# A nanobody against Thermotoga maritima glucokinase

The binder covers a mixed surface of strands, loops and helices on Thermotoga maritima glucokinase (glk), the enzyme that phosphorylates glucose. Every structure described here, and every gain, loss or tie, is a computed estimate and has not been measured.

Target sequence: MPKLKLIGVDLGGTTFSVGLVSEDGKILKKVTRDTLVENGKEDVIRRIAETILEVSDGEEAPYVGIGSPGSIDRENGIVRFSPNFPDWHNVPLTDELAKRTGKKVFLENDANAFVLGEKWFGAGRGHDHIVALTLGTGIGGGVVTHGYLLTGRDGIGAELGHVVVEPNGPMCNCGTRGCLEAVASATAIRRFLREGYKKYHSSLVYKLAGSPEKADAKHLFDAARQGDRFALMIRDRVVDALARAVAGYIHIFNPEIVIIGGGISRAGEILFGPLREKVVDYIMPSFVGTYEVVASPLVEDAGILGAASIIKERIGG

Starting nanobody (VHH): EVQLVESGGGLVQPGGSLRLSCAASGFTFSEYAMYWVRQAPGKGLEWVSEISGSGGDTKYPDSVKGRFTISRDNAKNTLYLQMNSLRPEDTAVYYCAADYSYGKWGDEYDVRGQGTLVTVSS

The two are predicted to dock like this:
């Protein structure tokens, strides 16, 4: 008997990807296209549908999971609003894709899809209490508690990137100050590096980058590994912000595992070593030894696998 | 400053072989996973293979598994794709790619070369 394949759609503002995924999380085929938001929502939806059909041609794949940025109504498959899609207002995405593909389509927020991907295919397997963060341009988060995705009353819960970690810290795009995202994201790091150039222009960070305009998180962590004082100063600020946030999640959710993904997680032990140590400074003694803090093993596959995992979550499997 | 330059494409008969190369510069090559992707006219960018920064882990879609082999030489900053048992449906422009920036979720292949054309035709 052929096993059913899963279709995952990772929808972004710049590109979207559609993957064919085995039940055990192997990507069998993946096609990426420019989203072309400027062409209008009908064009975007049509092109996603065409790509779903392209990827699943000749396959037993009756289900689609789609991870989308923004506010979603997961029960009705509607994208309420997203900054990535300015003209999208209550778009019935799953119904529109179902009409065009003949498939059953499920929708989830992209950060929630990430924690589901970890639950079904990543470091969260076998755990019922998971906190996950994705550290990229912004910071997304998701929580699984008692084996179920935490969504909150209105389906907008687990905005982990917007806990305040520096009360008088940098302005966040959400309109408040000192959010984890404003300190520990790739965007935050680039800002710190650009602002620091005047005073720290001799730092190895800028030599590695070639200019302050090109300096980013990877140059930061490369320089920090080599002992650069300025790089270590910024790394320490990022670690402290993450540690404060993670300690809060540990106290609130009592997780078995805290999984950190996204581009910044590629930094490895220059980030995770100090982070694990610093978290201990901010937790009650009763929590010591109750959790692990790990890098996501899914890396580049996280978007597609997260989207595919929506199917497993909704169908019970 | 970051550059990827593909080479090795050409015309080959079905069943033939080609080896593609990709020269990388402007970044610490060994720290990044590398990809081969391809695009036929009017089609999306299809993932063809992936190799970890160390070279220890490789992944392939079913369409090329067993026929294509990705490899890297980190001392030479070079990525390779050995393509065997080529079929007409393998005809495409082949790109090497990386996820270079620590960008947001879903930013894939933000560094790509110009591509090298592979035509499989009798």
């Amino acid at each position: 008997m052929p096993k059913l394949k899963l279709i995952g759609v990772d929808l972004g503002g710049t590109t979207f990807s559609v993957g064919l995924v085995s039940e055990d999380g192997k990507i069998l085929k993946k096609v990426t296209r420019d989203t072309l938001v400027e062409n209008g929502k009908e064009d975007v939806i049509r092109r996603i549908a065409e790509t779903i059909l392209e990827v699943s041609d000749g396959e037993e794949a009756p289900y689609v999971g789609i991870g989308s940025p923004g506010s979603i109504d997961r029960e009705n498959g509607i994208v309420r609003f997203s900054p990535n899609f300015p003209d999208w207002h209550n778009v019935p995405l799953t119904d529109e894709l179902a009409k065009r593909t003949g498939k059953k389509v499920f929708l989830e927020n992209d950060a929630n899809a990430f924690v589901l991907g970890e639950k079904w295919f990543g470091a969260g397997r076998g755990h019922d209490h998971i906190v996950a963060l994705t550290l990229g341009t912004g910071i997304g988060g998701g929580v699984v508690t008692h084996g179920y995705l935490l969504t909150g009353r209105d389906g907008i819960g687990a905005e982990l990137g917007h806990v305040v970690v520096e009360p008088n810290g940098p302005m966040c795009n959400c309109g408040t100050r000192g959010c984890l995202e404003a300190v520990a994201s790739a965007t935050a790091i680039r800002r710190f590096l650009r602002e620091g150039y005047k005073k720290y222009h001799s730092s190895l960070v800028y030599k590695l980058a070639g200019s302050p305009e090109k300096a980013d998180a990877k140059h930061l962590f490369d320089a920090a590994r080599q002992g650069d004082r300025f790089a270590l100063m910024i790394r320490d600020r990022v670690v402290d912000a993450l540690a404060r946030a993670v300690a809060g999640y540990i106290h609130i959710f009592n997780p078995e595992i805290v999984i950190i993904g996204g581009g910044i997680s590629r930094a490895g032990e220059i980030l995770f070593g100090p982070l694990r140590e610093k978290v201990v400074d901010y937790i009650m003694p009763s929590f010591v030894g109750t959790y692990e803090v790990v890098a996501s093993p899914l890396v580049e596959d996280a978007g597609i696998l997260g989207a595919a995992s929506i199917i497993k979550e909704r169908i019970g499997g | 400053e970051v550059q990827l330059v593909e080479s090795g494409g050409g015309l080959v008969q079905p069943g033939g072989s080609l080896r593609l190369s990709c020269a990388a510069s402007g970044f610490t090559f060994s720290e990044y996973a590398m990809y081969w992707v391809r695009q036929a006219p009017g089609k999306g960018l299809e993932w063809v293979s992936e190799i970890s920064g160390s070279g220890g882990d490789t992944k392939y879609p079913d369409s090329v598994k067993g026929r294509f082999t990705i490899s890297r030489d980190n001392a030479k900053n070079t990525l390779y794709l050995q393509m065997n048992s080529l079929r007409p449906e393998d005809t495409a422009v082949y790109y090497c790619a990386a996820d270079y920036s620590y960008g947001k979720w879903g930013d894939e292949y933000d560094v790509r070369g110009q591509g090298t054309l592979v035509t499989v035709s009798s």

Numbering runs sequentially along each chain and follows no antibody scheme. Glucokinase residues are marked as the target's, and all others belong to the binder. Each variant is built on and compared with the template, the best design so far. The first template is the starting nanobody, which has no reliable predicted position on the target.

## CDR3 and CDR1

Variant 1 combines A33D in CDR1 with D107S in CDR3. With the template unplaced, neither old residue has known partners. Bottom line on this pair: poorer predicted binding. The variant cannot be placed reliably either, so no contacts explain the loss.

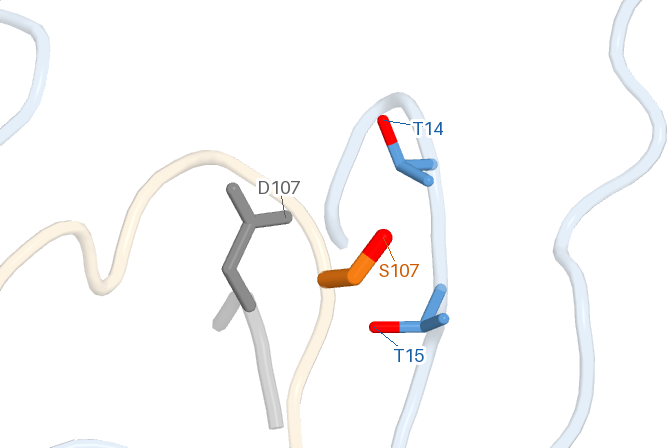
D107S near target T14 and T15, with the old side chain in gray, the new one in orange and the target's residues in blue. Dashes in these pictures mark polar contacts in a single prediction; the text counts only contacts that most of the models share.

Variant 2 makes Y102I in CDR3, replacing an aromatic ring of unknown contacts with a branched aliphatic side chain. The Y102I change hurts modelled binding. The pose remains uncertain, and a preference for a ring here is only a tentative inference.

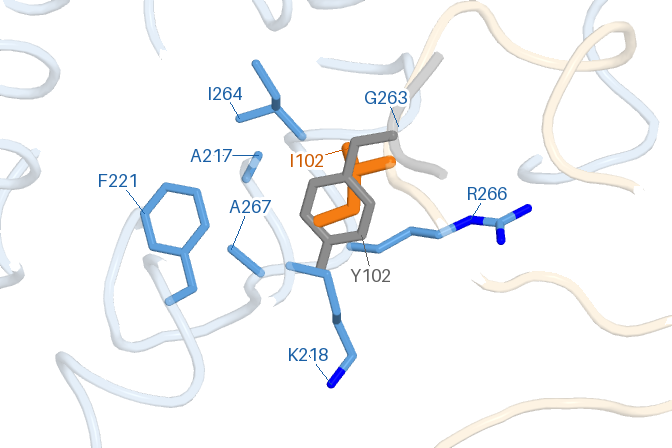
Y102I with target A217, K218, F221, R266 and their neighbours.

Variant 3 makes A98R, K104D and D107S, all in CDR3 and all at positions without assignable partners. Our model suggests that the trio hinders recognition of the target. No dependable pose emerges, and this comparison cannot separate the three changes in charge.

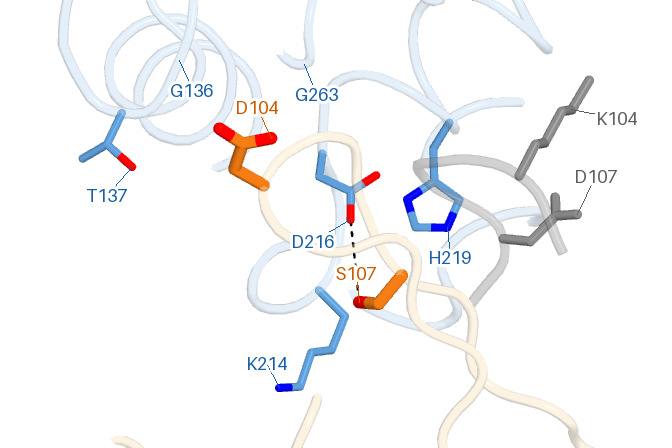
K104D and D107S near target G136, T137, K214 and H219, with the old binder overlaid on the new pose.

Variant 4 alters the same unplaced residues with A98R, K104E and D107S, putting a longer acid at 104. Should these substitutions be made, recognition of the target is expected to deteriorate. Again there are no trustworthy contacts to interpret, and the starting nanobody remains the template.

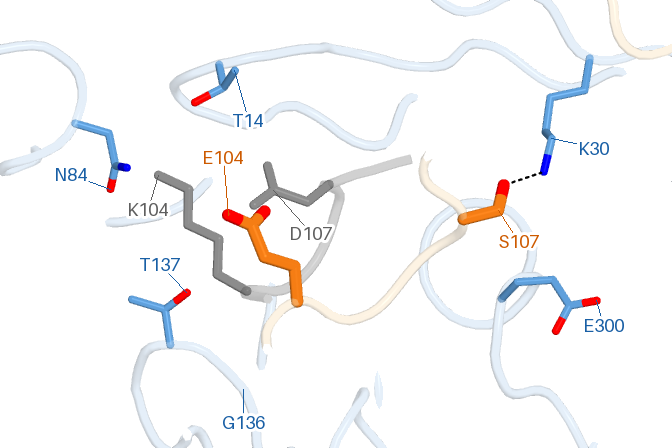
K104E and D107S with target T14, K30, N84, G136, T137 and E300.

Variant 5 makes K104D and D107S, at positions still without known partners, and leaves A98 alone. In the prediction, this change seems to help greatly, and the variant becomes the template.

The binder now has a defined pose, in which D104 hydrogen-bonds to the backbone of target T137 and S107 makes no lasting contact. A carboxylate can accept a hydrogen bond from a backbone amide, which lysine's side chain cannot. That may contribute, although the two substitutions arrive together and neither can take sole credit. Variant 3 differs from this one only by A98R, so the arginine appears harmful in this background.

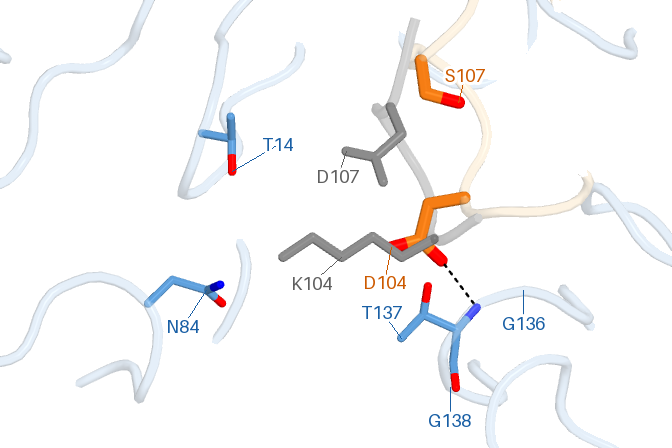
K104D and D107S with target T14, N84, G136, T137 and G138.

## The target's T137 loop and the surface beside it

Variant 6 makes D57W in CDR2 along with A98R and D104E. Neither D57 nor A98 has a steady partner, while D104 bonds to the backbone of target T137. Applied to this binder, the set is predicted to be strongly detrimental to binding the target. The defined pose is lost. Glutamate's extra methylene could misplace the carboxylate, but A98R is already suspect and the effect of the bulky W57 is unknown.

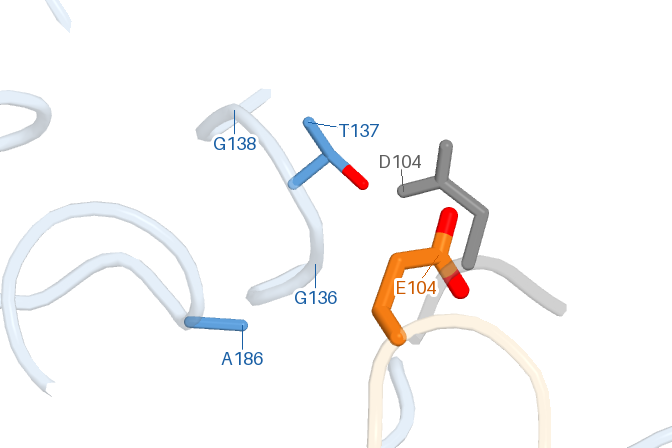
D104E beside target G136, T137, G138 and A186.

Variant 7 exchanges two CDR3 aromatics through Y102W and W105Y. In the template, Y102 rests against target A217, K218, F221, G263, I264 and R266, and W105 lies on target F114, T134, A302 and G303. Bottom line on the exchange: improved predicted binding. Both substitutions join the template.

W102 keeps most of the tyrosine's partners, trading target I264 for target A267. Y105 hydrogen-bonds to the backbone of target G262 and sits against target G262, V299, E300 and A302. Framework D62 also gains packing against target L28. The larger indole plausibly covers the patch at 102 more fully, including the aliphatic stems of its lysine and arginine, which would fit the loss with the smaller isoleucine. The new hydroxyl at 105 could equally contribute.

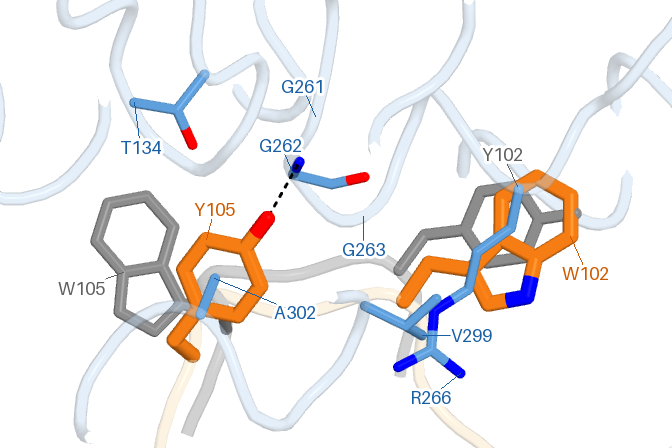
Y102W and W105Y among target T134, G262, G263, R266, V299 and A302.

Variant 8 makes A98R and D104E. A98 has no persistent contact, whereas D104 nestles against target T137 and hydrogen-bonds to both its backbone and its side chain. The double change severely hurts computed binding. The binder can no longer be placed with confidence, so D57W is not needed for such a collapse. The blame cannot be divided between the arginine and the longer acid.

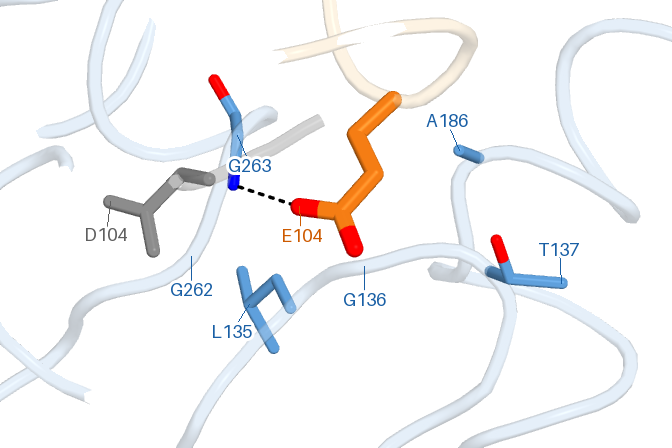
D104E near target L135, G136, T137 and A186, with the old binder overlaid on the new pose.

Variant 9 makes D104H alone, replacing the aspartate that bonds to target T137. Our model suggests that D104H greatly hinders recognition of the target. H104 only grazes target T137, and the hydrogen bonds disappear. Y35 also loses its hydrogen bond to target E300, while framework E46 and W47 come away from target V31 and I27, respectively. A new backbone bond between W102 and target G263 does not compensate. This single substitution is the clearest evidence that a short, charged acceptor suits the loop.

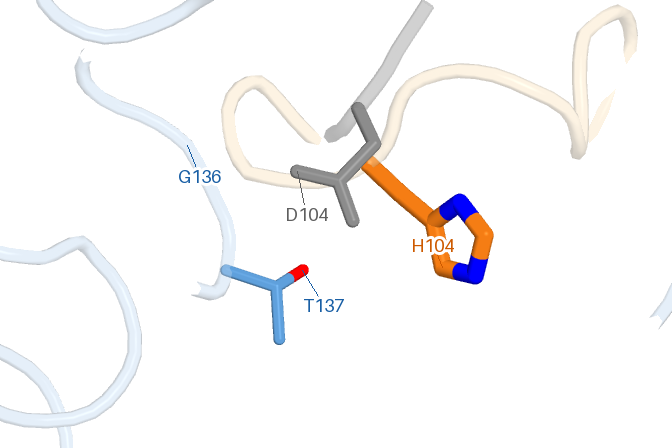
D104H next to target G136 and T137.

Variant 10 pairs D104R with the reversion Y105W. D104 engages target T137 as before, and Y105 bonds to target G262 while touching target V299, E300 and A302. Should both substitutions be made, recognition of the target is predicted to deteriorate.

R104 forms salt bridges with target D10 and D110 and a hydrogen bond to the backbone of target L11. W105 regains its earlier partners, bonds to target D10 and touches target D110. The framework gains contacts with target T32 and E54 but loses others with target L28 and V31. The new salt bridges apparently do not repay what is given up, perhaps because burying charges carries a desolvation cost.

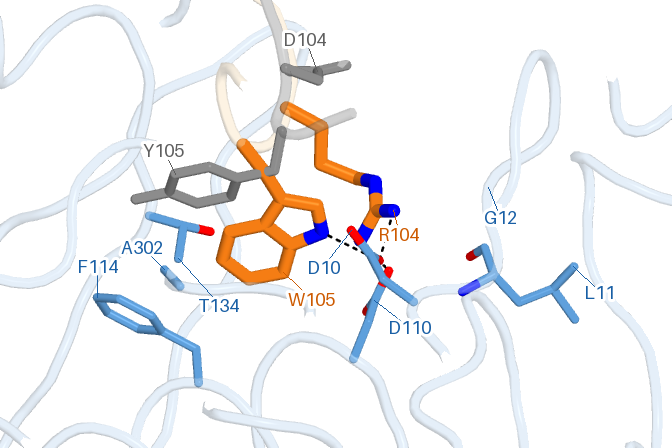
D104R and Y105W among target D10, L11, D110, F114, T134 and A302.

## Around target R266 and E300

Variant 11 makes D99E in CDR3. D99 forms a salt bridge with target R266 and lies near the like-charged target E300. In the model, the D99E change seems to hurt, and variant 7 stays the template.

E99 keeps the bridge, but contacts shift elsewhere. Gains include a salt bridge from D104 to target R190, while Y35 loses its bond to target E300 and W47 leaves target I27. The local contacts do not explain the loss, which may come from this wider rearrangement.

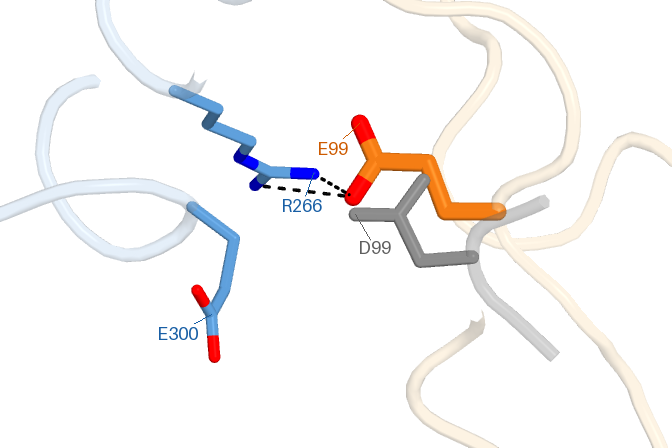
D99E with target R266 and E300.

Variant 12 combines E50R in CDR2 with A98R. E50 sits close to two other acids, target E300 and D301, and A98 has no steady partner. Applied to this binder, the pair is predicted to be beneficial for binding the target, and both substitutions are carried forward.

R50 lies against target E300 and forms a salt bridge with it, despite the nearby positive charge of target R266. In CDR1, the E31 backbone and Y32 gain hydrogen bonds to target K218 and H219, respectively, while Y35 loses its bond to target E300. Turning repulsion into attraction is the likeliest reason for the gain, though E50R is not tested alone. R98 makes no lasting contact, and the contacts do not show why it is tolerated here.

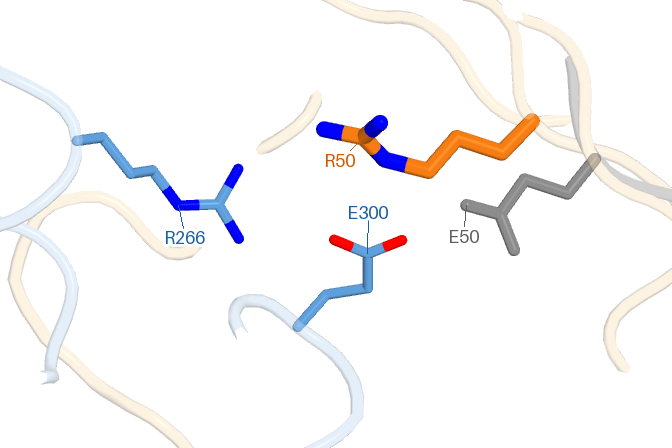
E50R with target R266 and E300.

Variant 13 makes D99E and Y100P in CDR3. D99 bridges to target R266, and Y100 has no regular contact. Bottom line on these two: predicted binding essentially unaffected, so the template is kept.

E99 retains the bridge but lies near the negative charge of target E300. P100 just brushes target R266, and Y32 loses its bond to target H219. Since D99E alone is unfavorable in variant 11, either the proline or the newer template may offset the longer acid.

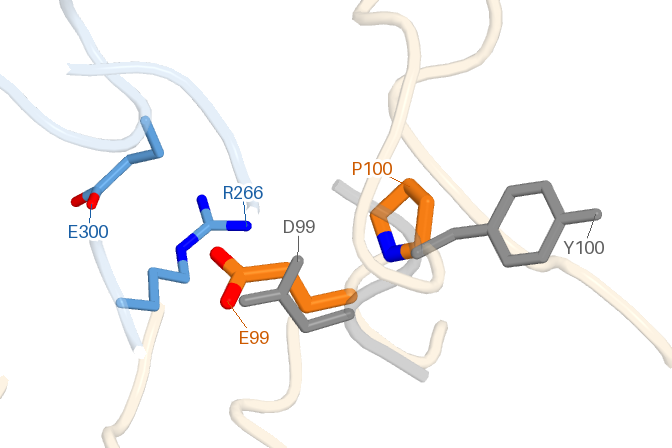
D99E and Y100P beside target R266 and E300.

## CDR1 and the middle of CDR3

Variant 14 makes Y35K, G103S and Y105F. In this template, Y35 lightly touches target E300, G103 shares a backbone hydrogen bond with target T137, and Y105 only skims target D10, F114, T134, A302 and G303. The triple change badly hurts predicted binding. No reliable pose remains, so the cause is uncertain. Serine may disfavor a backbone shape that glycine allows, but the added charge at 35 or the missing hydroxyl at 105 could also be responsible.

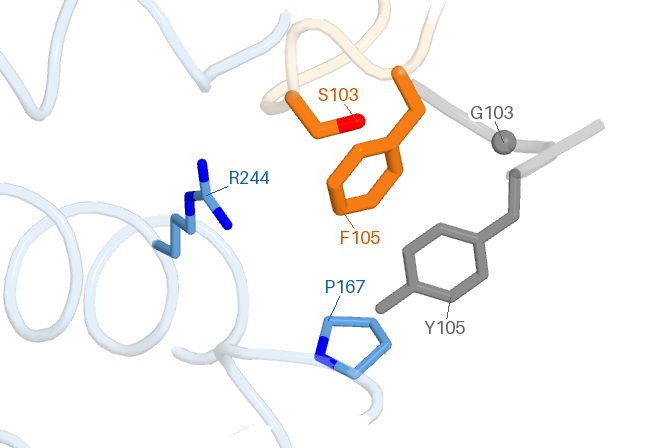
G103S and Y105F with target P167 and R244, the old binder being overlaid on the new pose.

## The whole interface

The best design is variant 12, which carries E50R, A98R, Y102W, K104D, W105Y and D107S. It has a confident modelled interface and is predicted to bind far better than the starting nanobody.

Its sequence: EVQLVESGGGLVQPGGSLRLSCAASGFTFSEYAMYWVRQAPGKGLEWVSRISGSGGDTKYPDSVKGRFTISRDNAKNTLYLQMNSLRPEDTAVYYCARDYSWGDYGSEYDVRGQGTLVTVSS

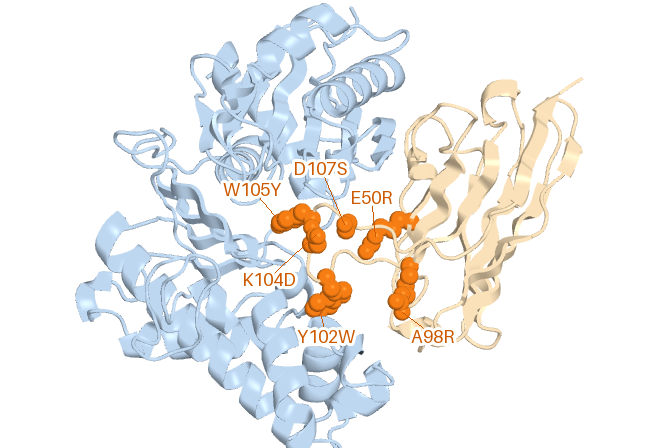
The whole final complex, with the target in pale blue, the binder in pale orange and the side chains that differ from the start as orange spheres.

The predictions favor a binder that uses its framework as well as its loops. L45, W47 and D62 make backbone hydrogen bonds along the target strand from L28 to T32, and E31 and Y32 engage target K218 and H219, although none of these positions is varied. The favored design also matches charges: R50 and K59 face the acidic patch of target E300 and D301, D99 pairs with target R266, and E108 with target K30.

In CDR3, the predictions favor a large aromatic at 102 together with tyrosine at 105, and glycine at 103 against target T137. Aspartate is the preferred residue tried at 104, even though its bonds to target T137 are not among the final model's main contacts.

They argue against an acid at 50, isoleucine at 102, bulkier side chains at 104, and the combination of Y35K, G103S and Y105F. Lengthening D99 brings no predicted gain, and arginine at 98 is part of an improvement only alongside E50R.